The target was the Coenzyme Q-binding protein COQ10 START domain-containing protein.

Target sequence: MAHIFHEVIEPYSIEQMFSLVNDIERYPEFVPDCIATGIIRKQDNIIAAFIEVEKFGFKKSFTTLNQINEPNSIDLTLLEGPFKHLSGKWQFTTLSENQSKISFSLDFEFQNKLLDMTFTPMFKDVMINMVKAFSNRARQIY

Starting minibinder: DLIVTDRLFDRMLDFMMRRLRSRGVDYSRRQTRRAVKEFLRRMRREYRRRGHSSEPLTDEDERELIESQEFFIAEIVEEYRRRHQ

Folding the sequences together gives this model.
């Protein structure tokens, strides 16, 4: 079982930061190691989306169900992928008019024992770098 | 313990030779065999530490083991570039 937690304070509103995080189809433009994304289906406040990552020639993709509580949170659960389990949460908290806190947590374990032994550290780095990429993207567009 | 058949080892060797060549690393077959053995020594240590059984690997396990060499290949490529800069 692996756990990631990352939290940042940004000089932007929760609506601005939520908008970036929920714009999954643009991730390949700025998220490191993300080579493809797509929306499989969207109904009400639930989005099924896939993400494909590649590092060192090693490719993996997975699909999550994202339960949206706009603009405050996004809950992620595993729909398809090489995981025994995966769940996570984005949380957006207003600190002041021009300041928000963005929190990301993820719990996961890979299904295959060799994959879990070898890929877990790299996947943690990929996911942390994804969170950091939103800060950089916000500076570019807001 | 992690059981690696001769057939699986040959597949691992072929994979590493292809990947090192594609990254500009000029290893001989003997050098590559030594690298695969070192990778396996690390993997066997971790496999034992996690308490995994000595049962034969599934086809999926073999594929994942072969592909996981990419992390070790990245180390080799980085070291090679440092020595030849």
């Amino acid at each position: 079982m692996a756990h990631i937690f990352h939290e940042v304070i940004e000089p932007y509103s929760i609506e601005q930061m939520f908008s970036l995080v929920n714009d999954i189809e643009r991730y390949p433009e700025f998220v490191p190691d993300c080579i493809a994304t797509g929306i499989i289906r969207k109904q009400d406040n639930i989005i099924a989306a896939f993400i494909e990552v590649e590092k060192f020639g090693f490719k993996k993709s997975f699909t999550t169900l994202n339960q949206i509580n706009e603009p405050n949170s996004i809950d992620l659960t595993l729909l398809e992928g090489p995981f025994k389990h995966l769940s996570g949460k984005w949380q957006f908290t207003t600190l002041s008019e021009n300041q928000s806190k963005i929190s990301f947590s993820l719990d996961f374990e890979f299904q295959n024992k060799l994959l879990d032994m070898t890929f877990t550290p790299m996947f943690k780095d990929v996911m942390i770098n994804m969170v950091k990429a939103f800060s950089n993207r916000a500076r570019q567009i807001y | 313990d992690l059981i690696v058949t001769d057939r699986l080892f040959d597949r691992m060797l072929d994979f590493m030779m292809r990947r090192l060549r594609s990254r500009g690393v000029d290893y001989s077959r003997r050098q590559t065999r030594r690298a695969v053995k070192e990778f396996l020594r690390r993997m066997r240590r971790e496999y034992r530490r996690r308490g995994h059984s000595s049962e034969p690997l599934t086809d999926e396990d073999e594929r994942e083991l072969i592909e996981s060499q990419e992390f070790f290949i990245a180390e080799i490529v980085e070291e090679y570039r440092r020595r030849h800069q």

Every structure and every effect on binding described here was computed, and none was measured.

The first design changed binder methionine 43 to aspartate and phenylalanine 71 to tyrosine. In the starting binder, our initial reference, Met43 on helix 2 lay against target Met117 and Thr118, while Phe71 on helix 3 nestled among target Phe56, Phe58, Thr118, Phe119 and Met122. The pair was computed to be strongly unfavorable. No reliable binding arrangement emerged. Both substitutions brought polar groups to a largely oily surface, so either could have been responsible.

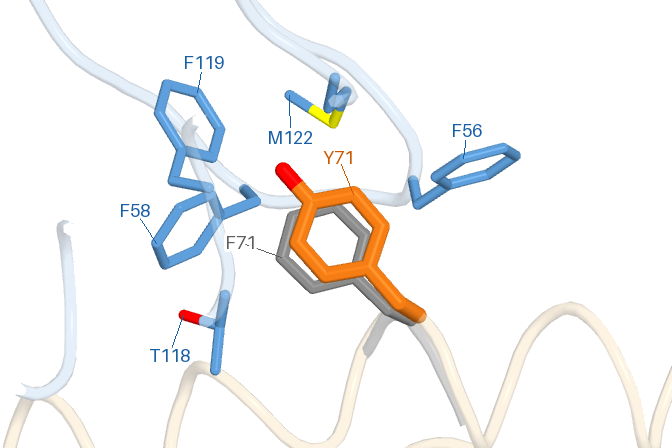
Phenylalanine 71 (old side chain, gray) to tyrosine (new, orange), overlaid on the reference pose, with target Phe56, Phe58, Phe119 and Met122 in blue. In every panel, a dashed line is a polar contact in that particular model; the text counts only contacts that most of the models share.

Next came arginine 50 to asparagine, glutamate 60 to leucine and serine 68 to threonine. Binder Arg50 had formed a salt bridge with target Asp116 and leaned on Met117, Glu60 had grazed target Asn112, and Ser68 had met target Thr118. This design was inferior by the score. The binder sat differently, with Asn50 hydrogen-bonded to the backbone of target Thr118 and touching Pro121, Thr68 against target Leu115, and Leu60 without a lasting partner. Losing the salt bridge may have helped dislodge it.

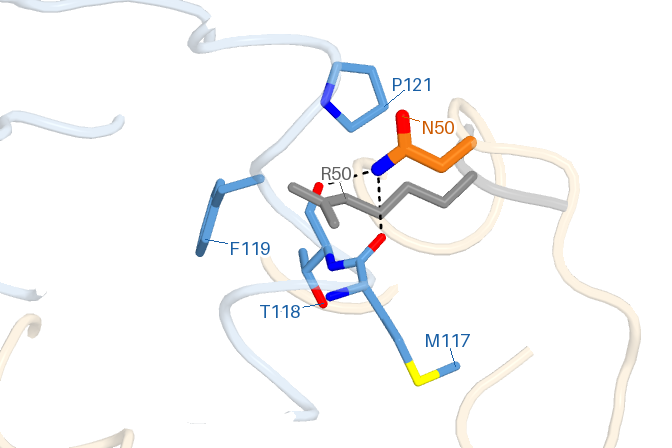
Arginine 50 to asparagine, with the old binder overlaid on the new pose, near target Met117, Thr118 and Pro121.

The third design combined methionine 43 to glutamate, glutamate 46 to valine and glutamate 67 to tryptophan. Binder Met43 and Glu46 had shared target Met117, with Met43 also reaching Thr118, and Glu67 had rested on target Phe58. By the score, the result was far inferior, and the binder could not be placed with confidence. A charge at position 43 was again a suspect, though it had not come alone.

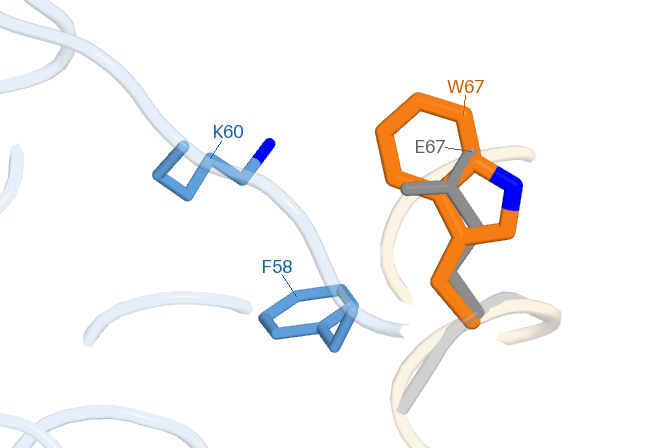
Glutamate 67 to tryptophan, overlaid on the reference pose, beside target Phe58 and Lys60.

A single substitution followed, glutamate 60 to tyrosine, at a binder position that only brushed target Asn112. It was computed to be highly unfavorable. The complex no longer had a dependable geometry, an effect that the faint original contact did not explain.

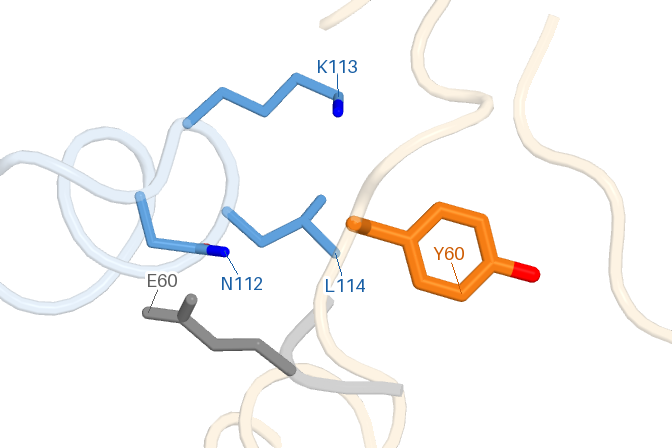
Glutamate 60 to tyrosine, overlaid on the reference pose, near target Asn112, Lys113 and Leu114.

Farther along helix 3, glutamate 70 to phenylalanine replaced a binder side chain that lay against target Phe56. The design proved far inferior to the reference by the score and gave no trustworthy pose. Aromatic rings often pack well together, but having one nearby was evidently not enough, and the contacts offered no clear cause.

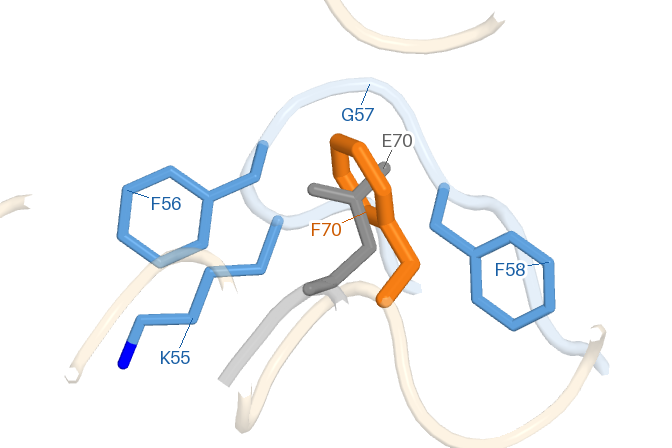
Glutamate 70 to phenylalanine, with target Lys55, Phe56, Gly57 and Phe58.

The sixth design paired glutamate 70 to phenylalanine with glutamate 67 to leucine. These binder glutamates had touched target Phe56 and Phe58, respectively. The computed effect was strongly unfavorable, with the binder's placement again uncertain. Adding a second hydrophobic side chain had not rescued the phenylalanine.

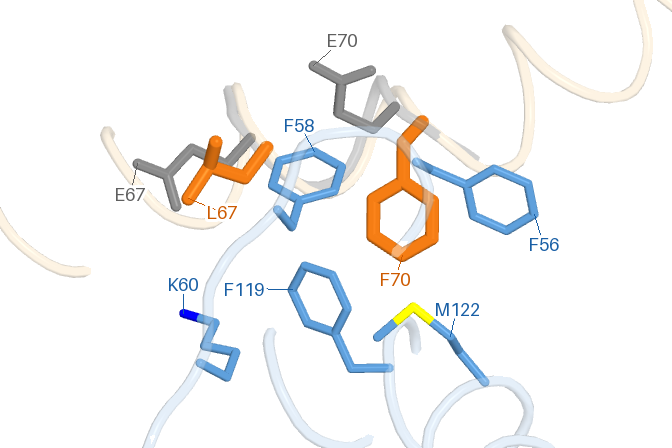
Glutamate 70 to phenylalanine and glutamate 67 to leucine, near target Phe56, Phe58 and Lys60.

Another design changed glutamate 60 to asparagine and serine 68 to tyrosine. In the reference, binder Glu60 skimmed target Asn112, and the small Ser68 sat against target Thr118. The score rated this combination far inferior. No convincing complex was predicted. A tyrosine ring may have been too large for the serine's space, although position 60 had already proved sensitive by itself.

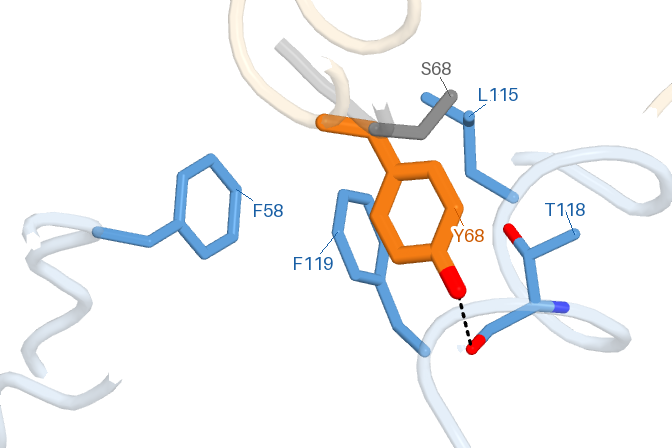
Serine 68 to tyrosine, among target Phe58, Leu115, Thr118 and Phe119.

Phenylalanine 71 to serine was then tried with alanine 74 to tryptophan. Binder Phe71 had reached into the target's cluster of Phe56, Phe58, Thr118, Phe119 and Met122, and Ala74, a helical turn away, had touched the same Phe56. Together the substitutions were computed to be very unfavorable, leaving the binding mode unresolved. Serine probably left the cluster unfilled, and a large ring one turn along apparently could not stand in.

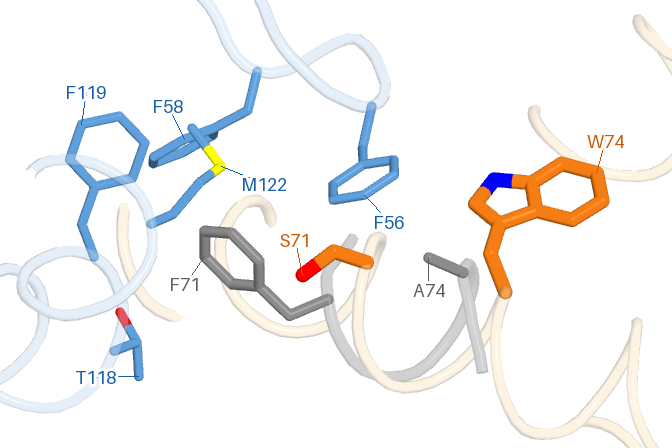
Phenylalanine 71 to serine and alanine 74 to tryptophan, overlaid on the reference pose, with target Phe56, Phe58, Phe119 and Met122.

The ninth design changed glutamate 38 to arginine and histidine 52 to tyrosine. Binder Glu38, on helix 2, had no consistent contact with the target, while His52, in a loop, touched target Lys113. This design was superior by the score and became the reference, carrying both substitutions forward. Tyr52 kept the contact with target Lys113 and also reached Met117, whereas Arg38 found no regular partner. The longer ring's extra packing was a plausible reason, though the charge reversal could also have contributed.

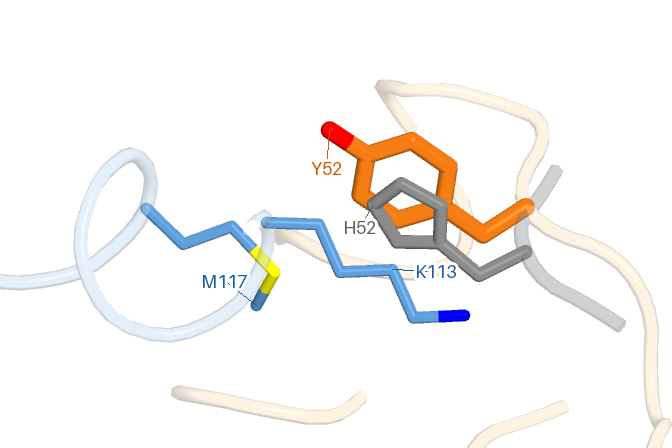
Histidine 52 to tyrosine, beside target Lys113 and Met117.

From there came methionine 43 to glutamate and tyrosine 52 to glutamate. Both binder residues had lain against target Met117, with Met43 also meeting target Thr118 and Tyr52 meeting target Lys113. The outcome was computed to be strongly unfavorable, and no pose could be trusted. Carboxylates are costly to strip of water, so they were probably poor replacements around the target's methionine, even with a lysine nearby.

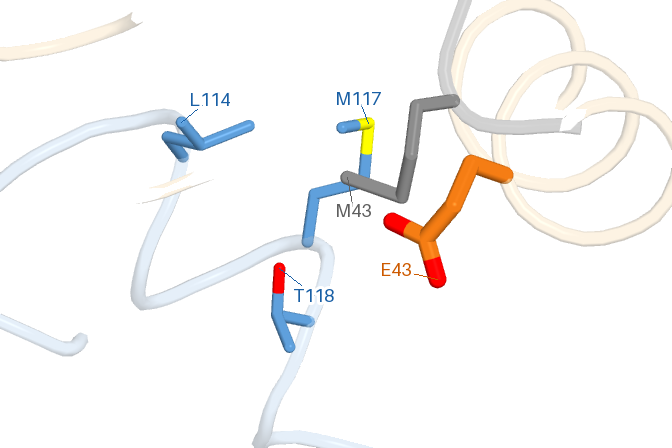
Methionine 43 to glutamate, with target Leu114, Met117 and Thr118.

The next design made the substitutions glutamate 60 to aspartate and leucine 65 to methionine. Binder Glu60 had been just within reach of target Asn112, and Leu65 had pressed against target Leu114. By the score, it was inferior to the reference. Asp60 and Met65 kept the same partners, so the contacts did not account for the drop. Perhaps flexible methionine fitted less snugly than branched leucine.

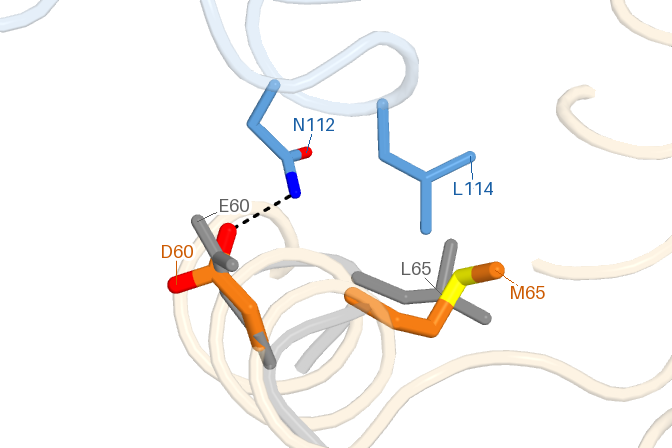
Leucine 65 to methionine and glutamate 60 to aspartate, with target Asn112 and Leu114.

Glutamate 60 to aspartate appeared again, now with glutamate 67 to alanine and glutamate 70 to tyrosine. In this reference, binder Glu67 and Glu70 both rested on target Phe58, and Glu60 grazed target Asn112. The trio was computed to be favorable, and all three passed into the new reference. Asp60 still brushed target Asn112, Ala67 retained target Phe58, and Tyr70 spread across target Phe56, Gly57 and Phe58. That wider coverage may have helped, but a ring alone could not explain it, given the earlier phenylalanine designs. The tyrosine hydroxyl, the room left by a small neighbor at 67, or the other accumulated substitutions might have made the difference.

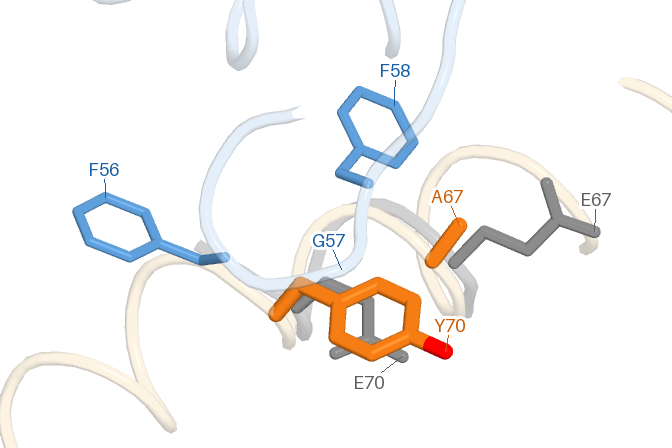
Glutamate 70 to tyrosine and glutamate 67 to alanine, with target Phe56, Gly57 and Phe58.

The thirteenth design changed glutamate 64 to glutamine and alanine 74 to threonine. Binder Glu64 had made a salt bridge with target Lys60 while touching Asn112 and Leu115, and Ala74 had met target Phe56. The pair came out inferior by the score. Gln64 kept only target Asn112, Thr74 stayed on target Phe56, and binder Asp60 gained a hydrogen bond to that same Asn112. The new bond probably did not repay what neutral glutamine had given up, although threonine may have had its own cost.

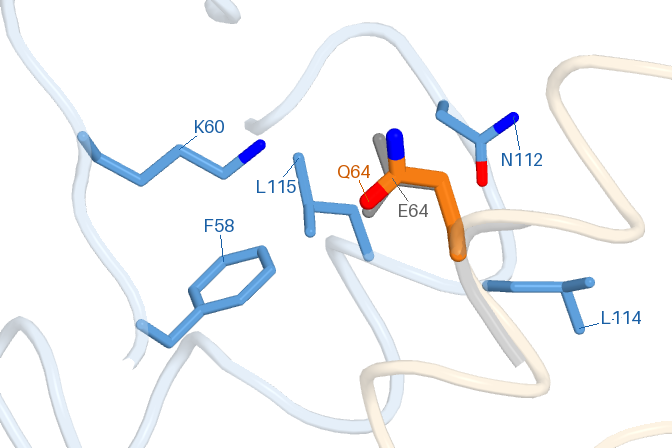
Glutamate 64 to glutamine, near target Lys60, Asn112 and Leu115.

Glutamate 64 to glutamine was also combined with serine 68 to threonine and alanine 74 to tryptophan. The old binder residues had engaged target Lys60, Asn112 and Leu115 from position 64, Thr118 from 68, and Phe56 from 74. This set was computed to be highly unfavorable. Gln64 again held only target Asn112, Thr68 touched target Thr118 and Phe119, and Trp74 lay on target Phe56. Elsewhere, binder Asp61 lost its contact with target Leu114. The bulkier side chains may have nudged helix 3 out of place, compounding the loss of the salt bridge.

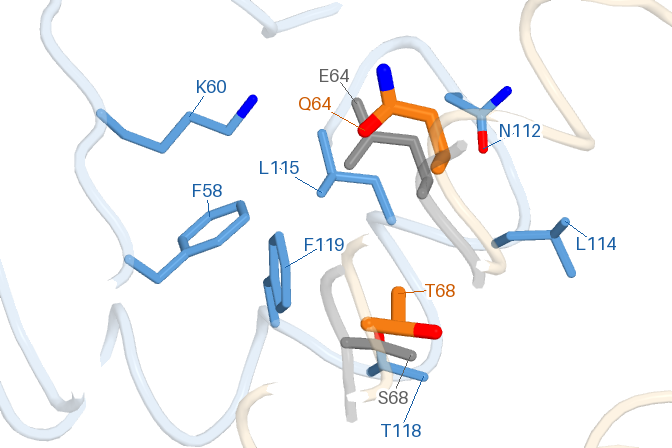
Glutamate 64 to glutamine and serine 68 to threonine, with target Lys60, Asn112, Thr118 and Phe119.

On the binder's helix 1, arginine 19 to glutamate reversed the charge of a residue with no persistent target contact. The design was superior by the score and took over as the reference. Glu19 did not engage the target either, but binder Arg23, one turn away, gained a hydrogen bond to the backbone of target Phe56. Replacing a repelling neighbor with an attracting one may have helped position that arginine.

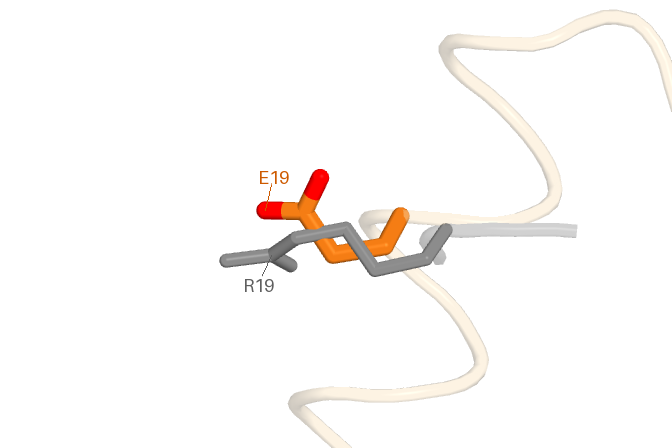
Arginine 19 to glutamate, with no target residue close enough to be drawn.

Serine 68 to methionine was then tried alone, where the binder's serine sat against target Thr118. The substitution was computed to be strongly unfavorable, and the binder had no well-defined placement. Limited space was the likely reason, consistent with the designs that had carried threonine or tyrosine there.

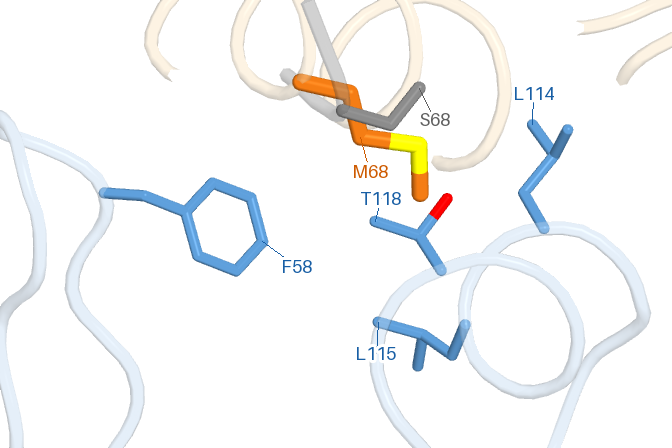
Serine 68 to methionine, among target Phe58, Leu114, Leu115 and Thr118.

The best design overall was therefore the fifteenth, far superior to the start by the score and with a confidently predicted interface. It carried arginine 19 to glutamate, glutamate 38 to arginine, histidine 52 to tyrosine, glutamate 60 to aspartate, glutamate 67 to alanine and glutamate 70 to tyrosine.

Its sequence was: DLIVTDRLFDRMLDFMMRELRSRGVDYSRRQTRRAVKRFLRRMRREYRRRGYSSEPLTDDDERELIASQYFFIAEIVEEYRRRHQ

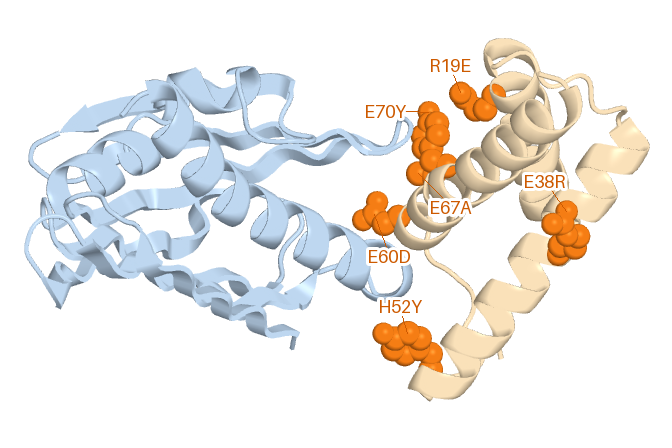
The whole final complex, with the target in pale blue, the binder in pale orange and the substituted side chains as orange spheres.

Taken together, the predictions favored a binder that covered two hydrophobic areas of the target. Around target Phe56 and Phe58, they favored phenylalanine at binder position 71 and tyrosine at 70, flanked by small alanines at 67 and 74. Along the target helix bearing Lys113, Leu114 and Met117, they favored nonpolar or aromatic packing from binder Met43, Tyr47, Tyr52 and Leu65. Complementary charges bordered these areas, pairing binder Arg50 with target Asp116, binder Asp61 with target Lys113, and binder Glu64 with target Lys60. Binder Glu19 appeared to help indirectly, through its neighbor Arg23.

The predictions disfavored designs that put an acid at binder position 43, replaced Phe71, enlarged Ser68 or Ala74, or removed the salt bridges at 50 or 64, although most of that evidence came from combined substitutions. The clearest things to avoid, each computed to be strongly unfavorable alone, were tyrosine at 60, phenylalanine at 70 and methionine at 68.